# Nanobody substitutions against lipoprotein NlpE

The target is lipoprotein NlpE from Escherichia coli.

Target sequence: CNNRAEVDTLSPAQAAELKPMPQSWRGVLPCADCEGIETSLFLEKDGTWVMNERYLGAREEPSSFASYGTWARTADKLVLTDSKGEKSYYRAKGDALEMLDREGNPIESQFNYTLEAAQSSLPMTPMTLRGMYFYMADAATFTDCATGKRFMVANNAELERSYLAARGHSEKPVLLSVEGHFTLEGNPDTGAPTKVLAPDTAGKFYPNQDCSSLGQ

Starting nanobody, numbered sequentially: DVQLVESGGGLVQPGGSLRLSCAASGRTFSLKAMGWFRQAPGKEREFIGAINLRIRTTYYALSEYGRFTISRDNSKNTLYLQMNSLRPEDTAVYYCAASFFNDLGDTDLVDYWGQGTLVTVSS

Predicted complex (target, then binder):
């Protein structure tokens, strides 16, 4: 069970354990062969999350790795599902989040696996995203295969041109695999920030395929 | 669901060399570490070394300085343990291990184990 909708019907004690969204956390998690893993986690009201992991003291690039997916809450846990379907588990500990093991149990360790509440910018670390890209009337959208969420895509003439070539006579979305990151862009008329996919590479279109074609 | 299958064990003379392989299959995309352990008869399982799959660095237990080398074939998702200058006390069952965490030296954080491959160092 559980999602944010259940919070409004809970007892005062149960409601005090849940927090408004969106929210972010940051911490330095243990690393056996580096100085630590600086980890930032961002949750959004649209049900998605983004995480960045920066390996401190690494000698070679890349040393930062981002991931994303969908989140859900139970009464006592936060469950993150990444774009490959892998789950990770956390529990609230005051304002902080404590990382749990792959079975959802506390990690038995002398080291700290806690992320503290923090304000931070969305990471620019590129991630691989696969989804249905559509461009029409000077607006581009990307319906992500992993999350099912539709994102606006930052202006990118090369992608728009490649989409037009890939779609041929069809006026349908085309499967795209691309490296990118998320940013916030405001509507100049309303001021409301919107999460936007910012491509970092030209990507590759796969005509006549869709999300079900990817396998795992 | 990750499966780890070791191979390459066997009988070898003192001073010899042997290369063990560990083939990983299944949902391997999110693994952060792979490594090797061994267990001699009557002893506890002992950490040998591991590779950090993200930053591609290797690290070893201090007791294994210089004789063993861990490497990986990215195209085949296979981890290797090259063992040189083998001694009778290296006789053990060798296990491949994998984890979604960055620390294999803590066996509580090992998520997957292979079945093991026996290495016997004897004349």
């Amino acid at each position: 069970c559980n999602n944010r909708a259940e919070v409004d019907t809970l007892s005062p004690a149960q409601a005090a354990e849940l927090k408004p969204m969106p929210q972010s956390w940051r911490g330095v998690l243990p690393c056996a062969d580096c100085e630590g893993i600086e980890t930032s986690l961002f949750l959004e009201k649209d049900g998605t999350w983004v995480m960045n992991e920066r390996y401190l003291g690494a000698r070679e690039e890349p040393s930062s790795f981002a991931s994303y997916g969908t989140w859900a809450r139970t009464a006592d846990k936060l469950v993150l599902t990444d774009s490959k379907g892998e789950k990770s588990y956390y529990r609230a500990k005051g304002d902080a989040l404590e990382m749990l093991d792959r079975e959802g149990n506390p990690i038995e360790s002398q080291f700290n696996y806690t992320l503290e509440a923090a304000q931070s910018s969305l990471p620019m670390t590129p991630m691989t995203l696969r989804g249905m890209y559509f461009y029409m009337a000077d607006a581009a959208t990307f319906t992500d295969c992993a999350t099912g969420k539709r994102f606006m895509v930052a202006n990118n003439a090369e992608l728009e041109r490649s989409y037009l070539a890939a779609r041929g006579h069809s006026e349908k979305p085309v499967l795209l695999s691309v490296e990118g990151h998320f940013t916030l862009e405001g509507n100049p008329d309303t001021g409301a920030p919107t999460k936007v996919l910012a491509p970092d590479t030209a990507g590759k279109f796969y005509p006549n395929q869709d999300c079900s074609s990817l396998g795992q | 669901d990750v499966q780890l299958v070791e191979s390459g064990g066997g009988l070898v003379q003192p001073g010899g060399s042997l290369r063990l392989s560990c083939a990983a299959s299944g949902r391997t995309f999110s693994l952060k570490a792979m490594g090797w352990f061994r267990q001699a008869p009557g002893k506890e399982r002992e950490f040998i070394g591991a590779i950090n799959l993200r930053i591609r660095t290797t690290y070893y237990a201090l007791s294994e300085y210089g004789r063993f080398t861990i490497s990986r074939d990215n195209s085949k998702n296979t981890l290797y343990l090259q063992m040189n200058s083998l001694r009778p006390e290296d006789t053990a069952v060798y296990y491949c291990a994998a984890s979604f965490f960055n620390d294999l030296g803590d066996t509580d954080l090992v998520d997957y184990w292979g079945q093991g491959t026996l290495v016997t160092v004897s004349s």

All structures and outcomes here are computed predictions rather than measurements, and real binding may differ.

## Step 1: Glycine 105 to arginine

The substitution is glycine 105 to arginine, in the binder's CDR3, where the glycine has no lasting contact with the target. Computed binding goes up, and this variant becomes the running best.

Arg105 rests against target Ala32, and binder Asp111 reaches target Arg102, although binder Phe101 loses target Ile107. The likely benefit is a side chain covering surface that glycine leaves bare.

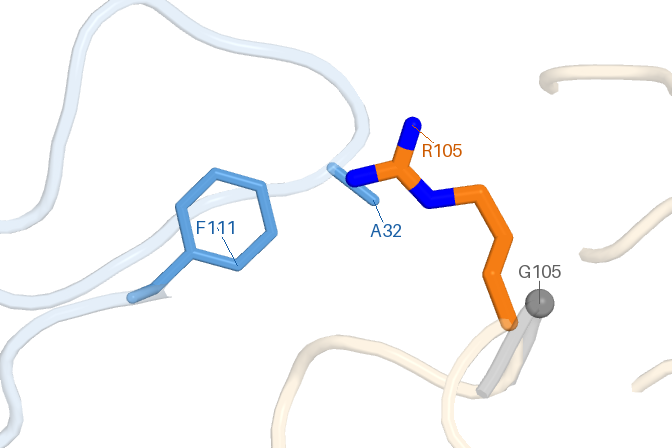
Glycine 105 to arginine, with the old residue in gray, the new one in orange, and target Ala32 and Phe111 in blue. Dashes in these pictures mark polar contacts in a single prediction; some don't hold up in repeat predictions, and the text doesn't count them.

## Step 2: Isoleucine 55 to glycine

Changing isoleucine 55 to glycine removes a CDR2 side chain that lies against target Tyr55 and Ala58. The result is a poorer predicted binder, so the running best stands.

Gly55 makes no stable contact, and the hydrogen bond from nearby binder Thr57 to target Asp33 disappears. Lost nonpolar packing and a more flexible loop probably outweigh the hydrogen bonds gained elsewhere.

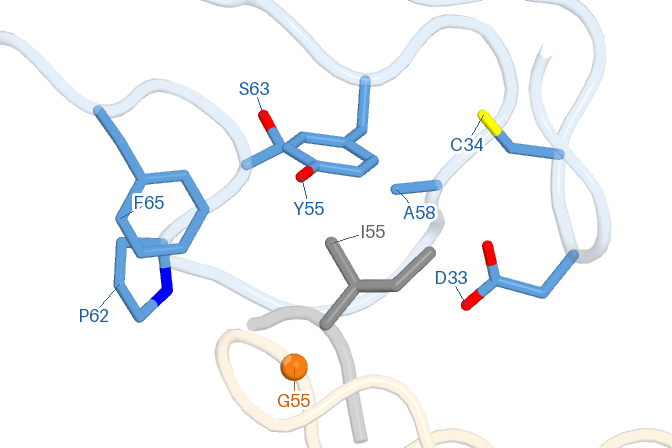
Isoleucine 55 to glycine, with target residues including Asp33, Tyr55, Ala58 and Phe65.

## Step 3: Phenylalanine 29 to serine

In CDR1, phenylalanine 29 to serine replaces a ring that leans on target Lys84. Predicted affinity decreases sharply, and the binder keeps Phe29.

The variant cannot be placed reliably on the target. A small polar side chain may be unable to cover the lysine's hydrocarbon stem or support the shape of CDR1.

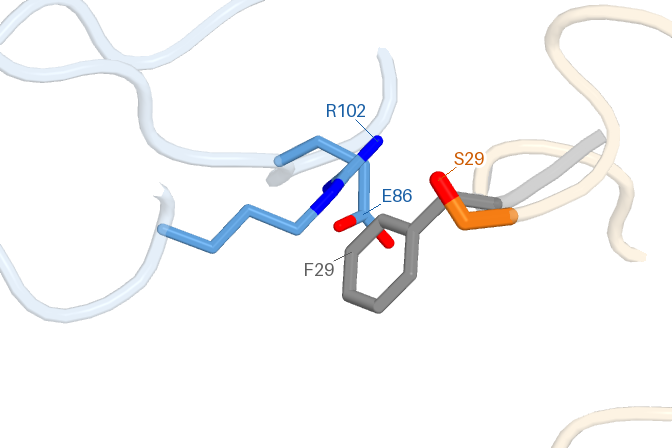
Phenylalanine 29 to serine, with the old binder overlaid on the new pose and target Glu86 and Arg102 shown.

## Step 4: Phenylalanine 101 to tyrosine

Phenylalanine 101 to tyrosine adds a hydroxyl to a CDR3 ring that touches target Met99, Asp101 and Arg102. Computed binding stays about level, and the substitution is not carried forward.

Tyr101 keeps those contacts and hydrogen-bonds to the backbone of target Leu100 and Arg102. These bonds may only repay the cost of taking the hydroxyl out of water.

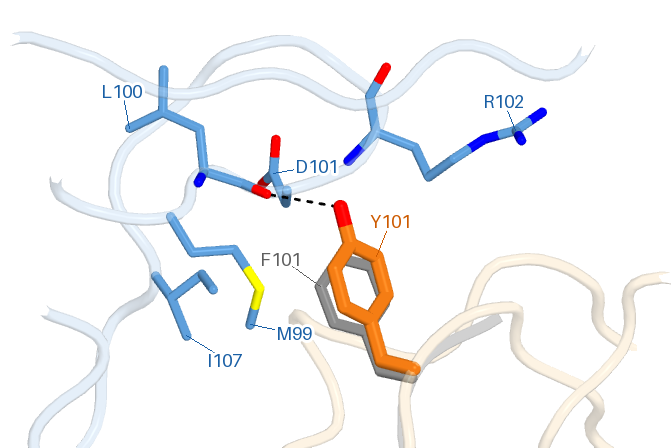
Phenylalanine 101 to tyrosine, beside target Met99, Leu100, Asp101, Arg102 and Ile107.

## Step 5: Positions 100, 101 and 112

This step combines phenylalanine 100 to glutamate, phenylalanine 101 to glutamine and tyrosine 112 to arginine, all in CDR3. Beforehand, Phe100 touches target Glu86 and Arg102, Phe101 touches target Met99, Asp101 and Arg102, and Tyr112 hydrogen-bonds to that same arginine. The predicted loss is large, and none of the three is kept.

No dependable pose emerges. Stripping aromatic surface from the loop and putting an acid near target Glu86 are plausible causes, but the individual effects cannot be separated.

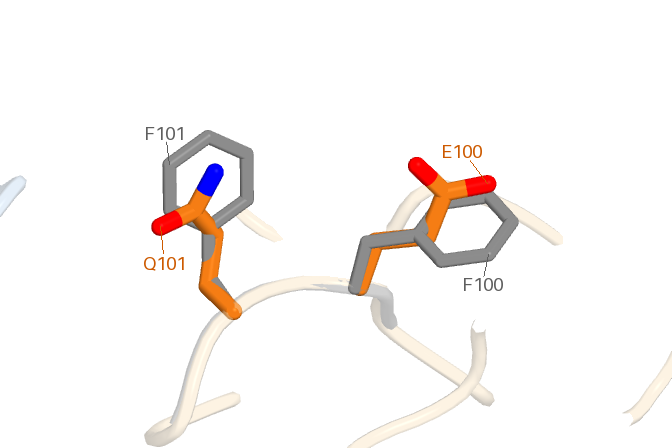
Phenylalanine 100 to glutamate and phenylalanine 101 to glutamine, with the old binder overlaid on the new pose and no target residue near enough to draw.

## Step 6: Arginine 105 to tyrosine

Arginine 105 to tyrosine alters the CDR3 side chain resting on target Ala32. It is predicted to be harmless but no improvement, so Arg105 stays.

The tyrosine covers the same alanine. This suggests that the position benefits from a sizeable side chain and does not need a positive charge.

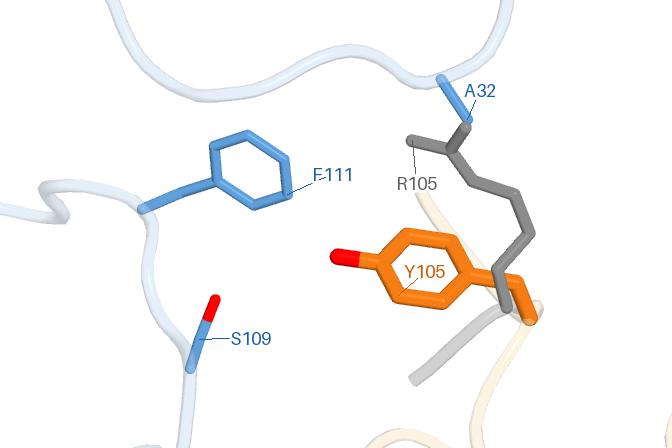
Arginine 105 to tyrosine, near target Ala32, Ser109 and Phe111.

## Step 7: Phenylalanine 29 to isoleucine

Phenylalanine 29 to isoleucine swaps the CDR1 ring on target Lys84 for a branched side chain. Predicted affinity hardly moves, and the running best retains Phe29.

Ile29 also lies against the lysine. Taken with the serine result, this points to a need for hydrophobic bulk, which does not have to be aromatic.

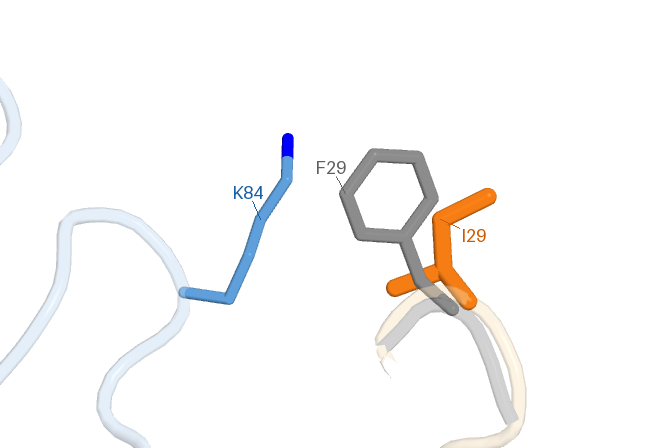
Phenylalanine 29 to isoleucine, next to target Lys84.

## Step 8: Isoleucine 55 to methionine

Isoleucine 55 to methionine lengthens the CDR2 side chain that meets target Tyr55 and Ala58. Computed binding goes down steeply, and the substitution is dropped.

Met55 reaches target Tyr55, Ser63 and Phe65. Meanwhile, binder Arg27 loses its hydrogen bond to the backbone of target Lys84 and its salt bridge with target Glu86. The longer chain may shift how the binder sits, though the contacts do not fully explain so large a drop. Since glycine also fares worse, a compact branched shape seems to suit this spot.

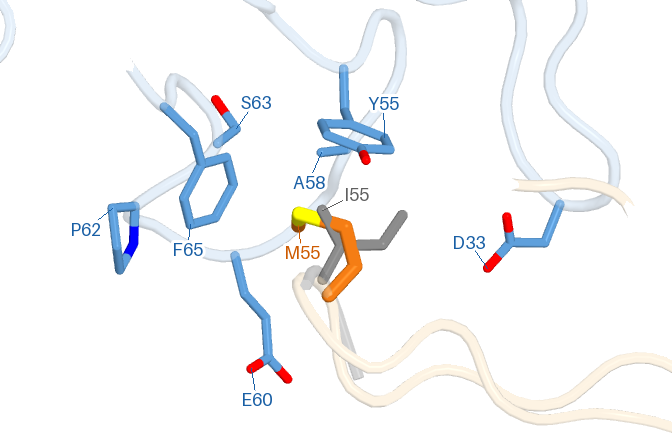
Isoleucine 55 to methionine, with target residues including Tyr55, Ala58, Ser63 and Phe65.

## Step 9: Aspartate 108 to glycine

Aspartate 108 to glycine removes a CDR3 acid that only grazes target Glu108. There is a slight predicted gain, and Gly108 joins Arg105 in the running best.

The glycine has no persistent contact of its own, but binder Phe101 regains target Ile107. Relief of mild repulsion between the acids, or a small adjustment of the loop, could account for the difference.

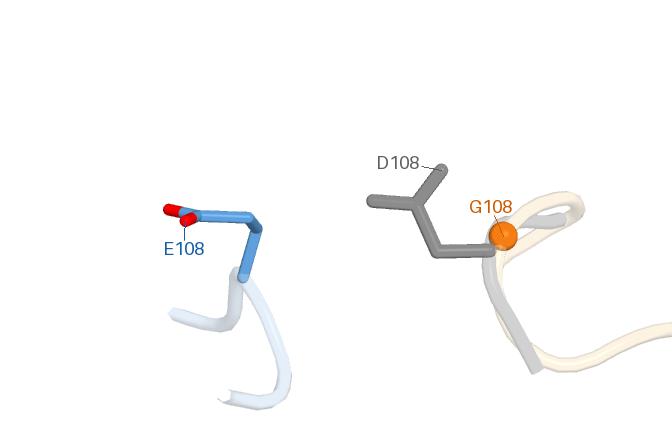
Aspartate 108 to glycine in the binder, shown with target Glu108.

## Step 10: Phenylalanine 101 to tryptophan

Phenylalanine 101 to tryptophan enlarges the CDR3 ring that now touches target Met99, Asp101 and Ile107. Predicted affinity decreases slightly, so Phe101 remains.

Trp101 keeps target Met99 but trades the other partners for target Leu29, Ile37 and Tyr113. The bigger ring apparently has to sit differently, in a site that suits phenylalanine or tyrosine a little better.

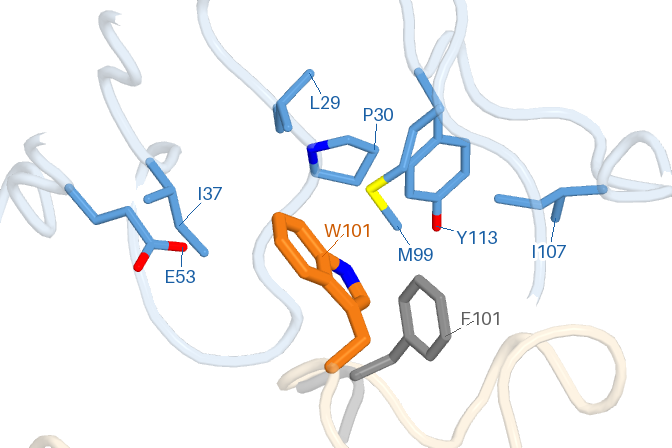
Phenylalanine 101 to tryptophan, with target residues including Leu29, Ile37, Met99, Ile107 and Tyr113.

## Step 11: Asparagine 102 to phenylalanine

Asparagine 102 to phenylalanine replaces a small CDR3 amide lying against target Ile37. This variant is a much poorer predicted binder and is set aside.

Phe102 touches target Ile37 and Tyr55, but binder Asn52 loses its hydrogen bond to target Asp33, and binder Phe101 leaves target Ile107. Binder Arg27 also comes close to the like-charged target Arg102. The ring is probably too bulky here and disturbs the surrounding interface.

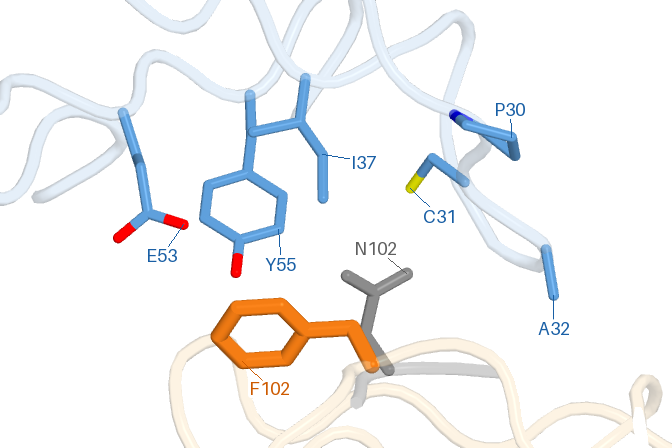
Asparagine 102 to phenylalanine, among target Pro30, Cys31, Ala32, Ile37, Glu53 and Tyr55.

## Step 12: Tyrosine 59 to isoleucine

Tyrosine 59 to isoleucine takes away a CDR2 ring that covers target Ala32 and Asp33. Computed binding is essentially unchanged, and the running best keeps Tyr59.

Ile59 does not stay in touch with the target, while binder Tyr60 and Asn52 make new contacts with target Asp33. These neighbours may compensate for the missing ring.

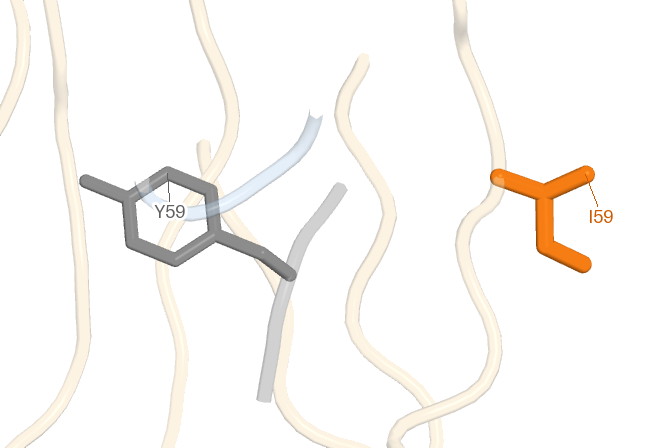
Tyrosine 59 to isoleucine, with the old binder superimposed on the new pose and no target residue within drawing range.

## Step 13: Leucine 109 to methionine

Leucine 109 to methionine changes a CDR3 residue that sits against target Ile107. The substitution is predicted to be harmful and is not adopted.

Met109 keeps target Ile107 and adds target Tyr113. However, binder Phe100 loses target Glu86, and binder Arg27 approaches the positive charge of target Arg102. These shifts, along with methionine's greater flexibility, may cost more than the added contact returns.

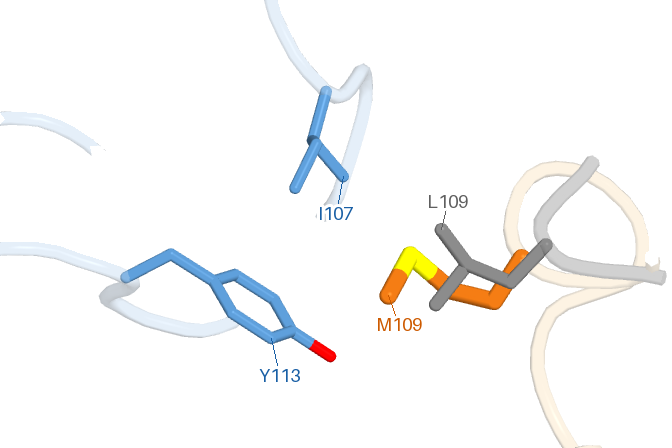
Leucine 109 to methionine, beside target Ile107 and Tyr113.

## Step 14: Positions 27, 52 and 106

This step combines arginine 27 to histidine in CDR1, asparagine 52 to methionine in CDR2 and aspartate 106 to lysine in CDR3. Arg27 hydrogen-bonds to the backbone of target Lys84 and forms a salt bridge with target Glu86. Asn52 touches and hydrogen-bonds to target Asp33, while Asp106 only brushes target Glu108 and Ser109. Predicted affinity increases, and all three enter the running best.

Met52 spreads across target Cys31, Ala32, Asp33 and Tyr55. His27 has only faint contact with target Glu86 and Gln216, and Lys106 is as peripheral as the aspartate. Hydrogen bonds also form from binder Ser30 to target Asp82 and from binder Asn102 to the backbone of target Ala32. Broader packing by methionine and a positive charge near target Glu108 could both help, but no variant isolates either effect.

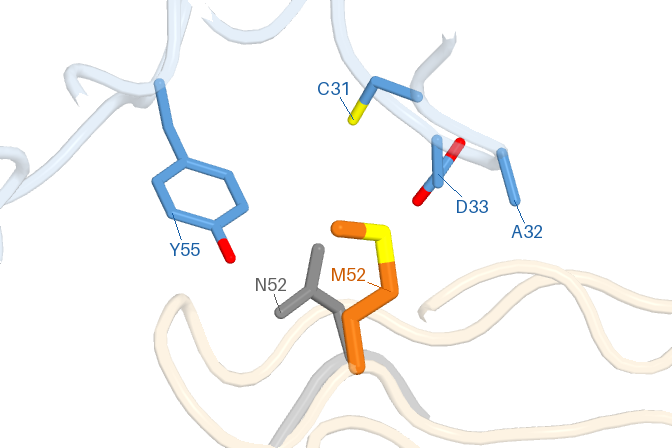
Asparagine 52 to methionine, with target Cys31, Ala32, Asp33 and Tyr55.

## Step 15: Positions 27, 100 and 111

Histidine 27 to arginine in CDR1 comes with phenylalanine 100 to histidine and aspartate 111 to asparagine in CDR3. His27 skims target Glu86 and Gln216, Phe100 lies against target Glu86 and Arg102, and Asp111 touches target Arg102. Computed binding holds about steady, leaving the running best in place.

Arg27 again hydrogen-bonds to the backbone of target Lys84. His100 touches and hydrogen-bonds to target Glu86, and Asn111 stays against target Arg102, adding a backbone hydrogen bond. The new polar contacts may be offset by lost packing, including that of binder Phe101 on target Ile107.

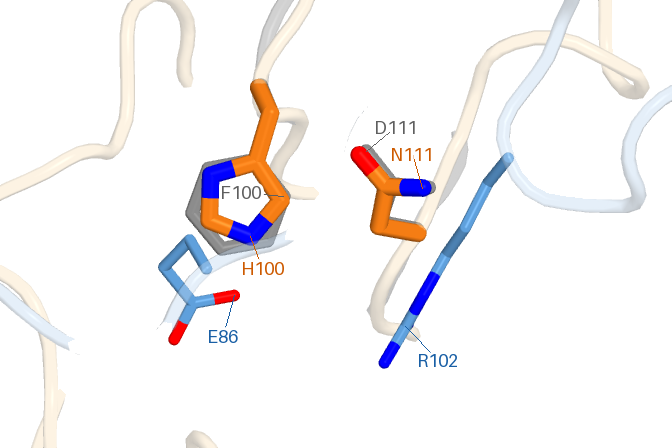
Phenylalanine 100 to histidine and aspartate 111 to asparagine, with target Glu86 and Arg102.

## The best design and what the predictions favor

The overall best is the design from step 14, a far better predicted binder than the start, with a confidently modelled interface. It differs from the start by His27, Met52, Arg105, Lys106 and Gly108.

Final sequence: DVQLVESGGGLVQPGGSLRLSCAASGHTFSLKAMGWFRQAPGKEREFIGAIMLRIRTTYYALSEYGRFTISRDNSKNTLYLQMNSLRPEDTAVYYCAASFFNDLRKTGLVDYWGQGTLVTVSS

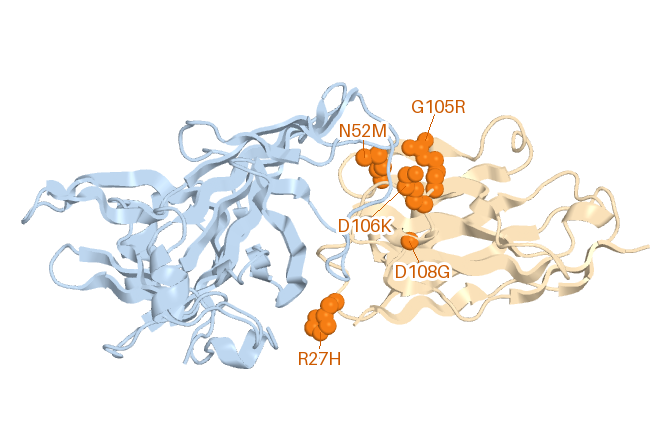
The whole final complex, with the target in pale blue, the binder in pale orange and the side chains that differ from the start as orange spheres.

The predictions favor well-fitted nonpolar side chains in all three binder loops. Position 29 takes phenylalanine or isoleucine against target Lys84, and position 55 prefers isoleucine against target Tyr55. In CDR3, phenylalanine or tyrosine at 101 covers target Met99, and leucine at 109 meets target Ile107. A sizeable residue at 105 is favored near target Ala32. Binder Met52 covers the same target loop, although its support comes only from a combined substitution.

Polar contacts surround this packing in the final model. The binder's small Asn102 hydrogen-bonds to the target backbone at Pro30 and Ala32. Binder Lys32 and Arg54 pair with target Glu53, and binder Arg56 with target Glu60, while binder Ser30 and Thr57 hydrogen-bond to target Asp82 and Asp33, respectively. These partners of the target's acids are never varied, so their importance is inferred from the structure.

The predictions argue against serine at binder position 29, glycine at 55, a bulky ring at 102, and making the aromatics at 100, 101 and 112 polar all at once. They also disfavor methionine at 55 or 109 and, mildly, tryptophan at 101 or aspartate at 108. A side chain's fit appears to matter more than how much of the target it can reach.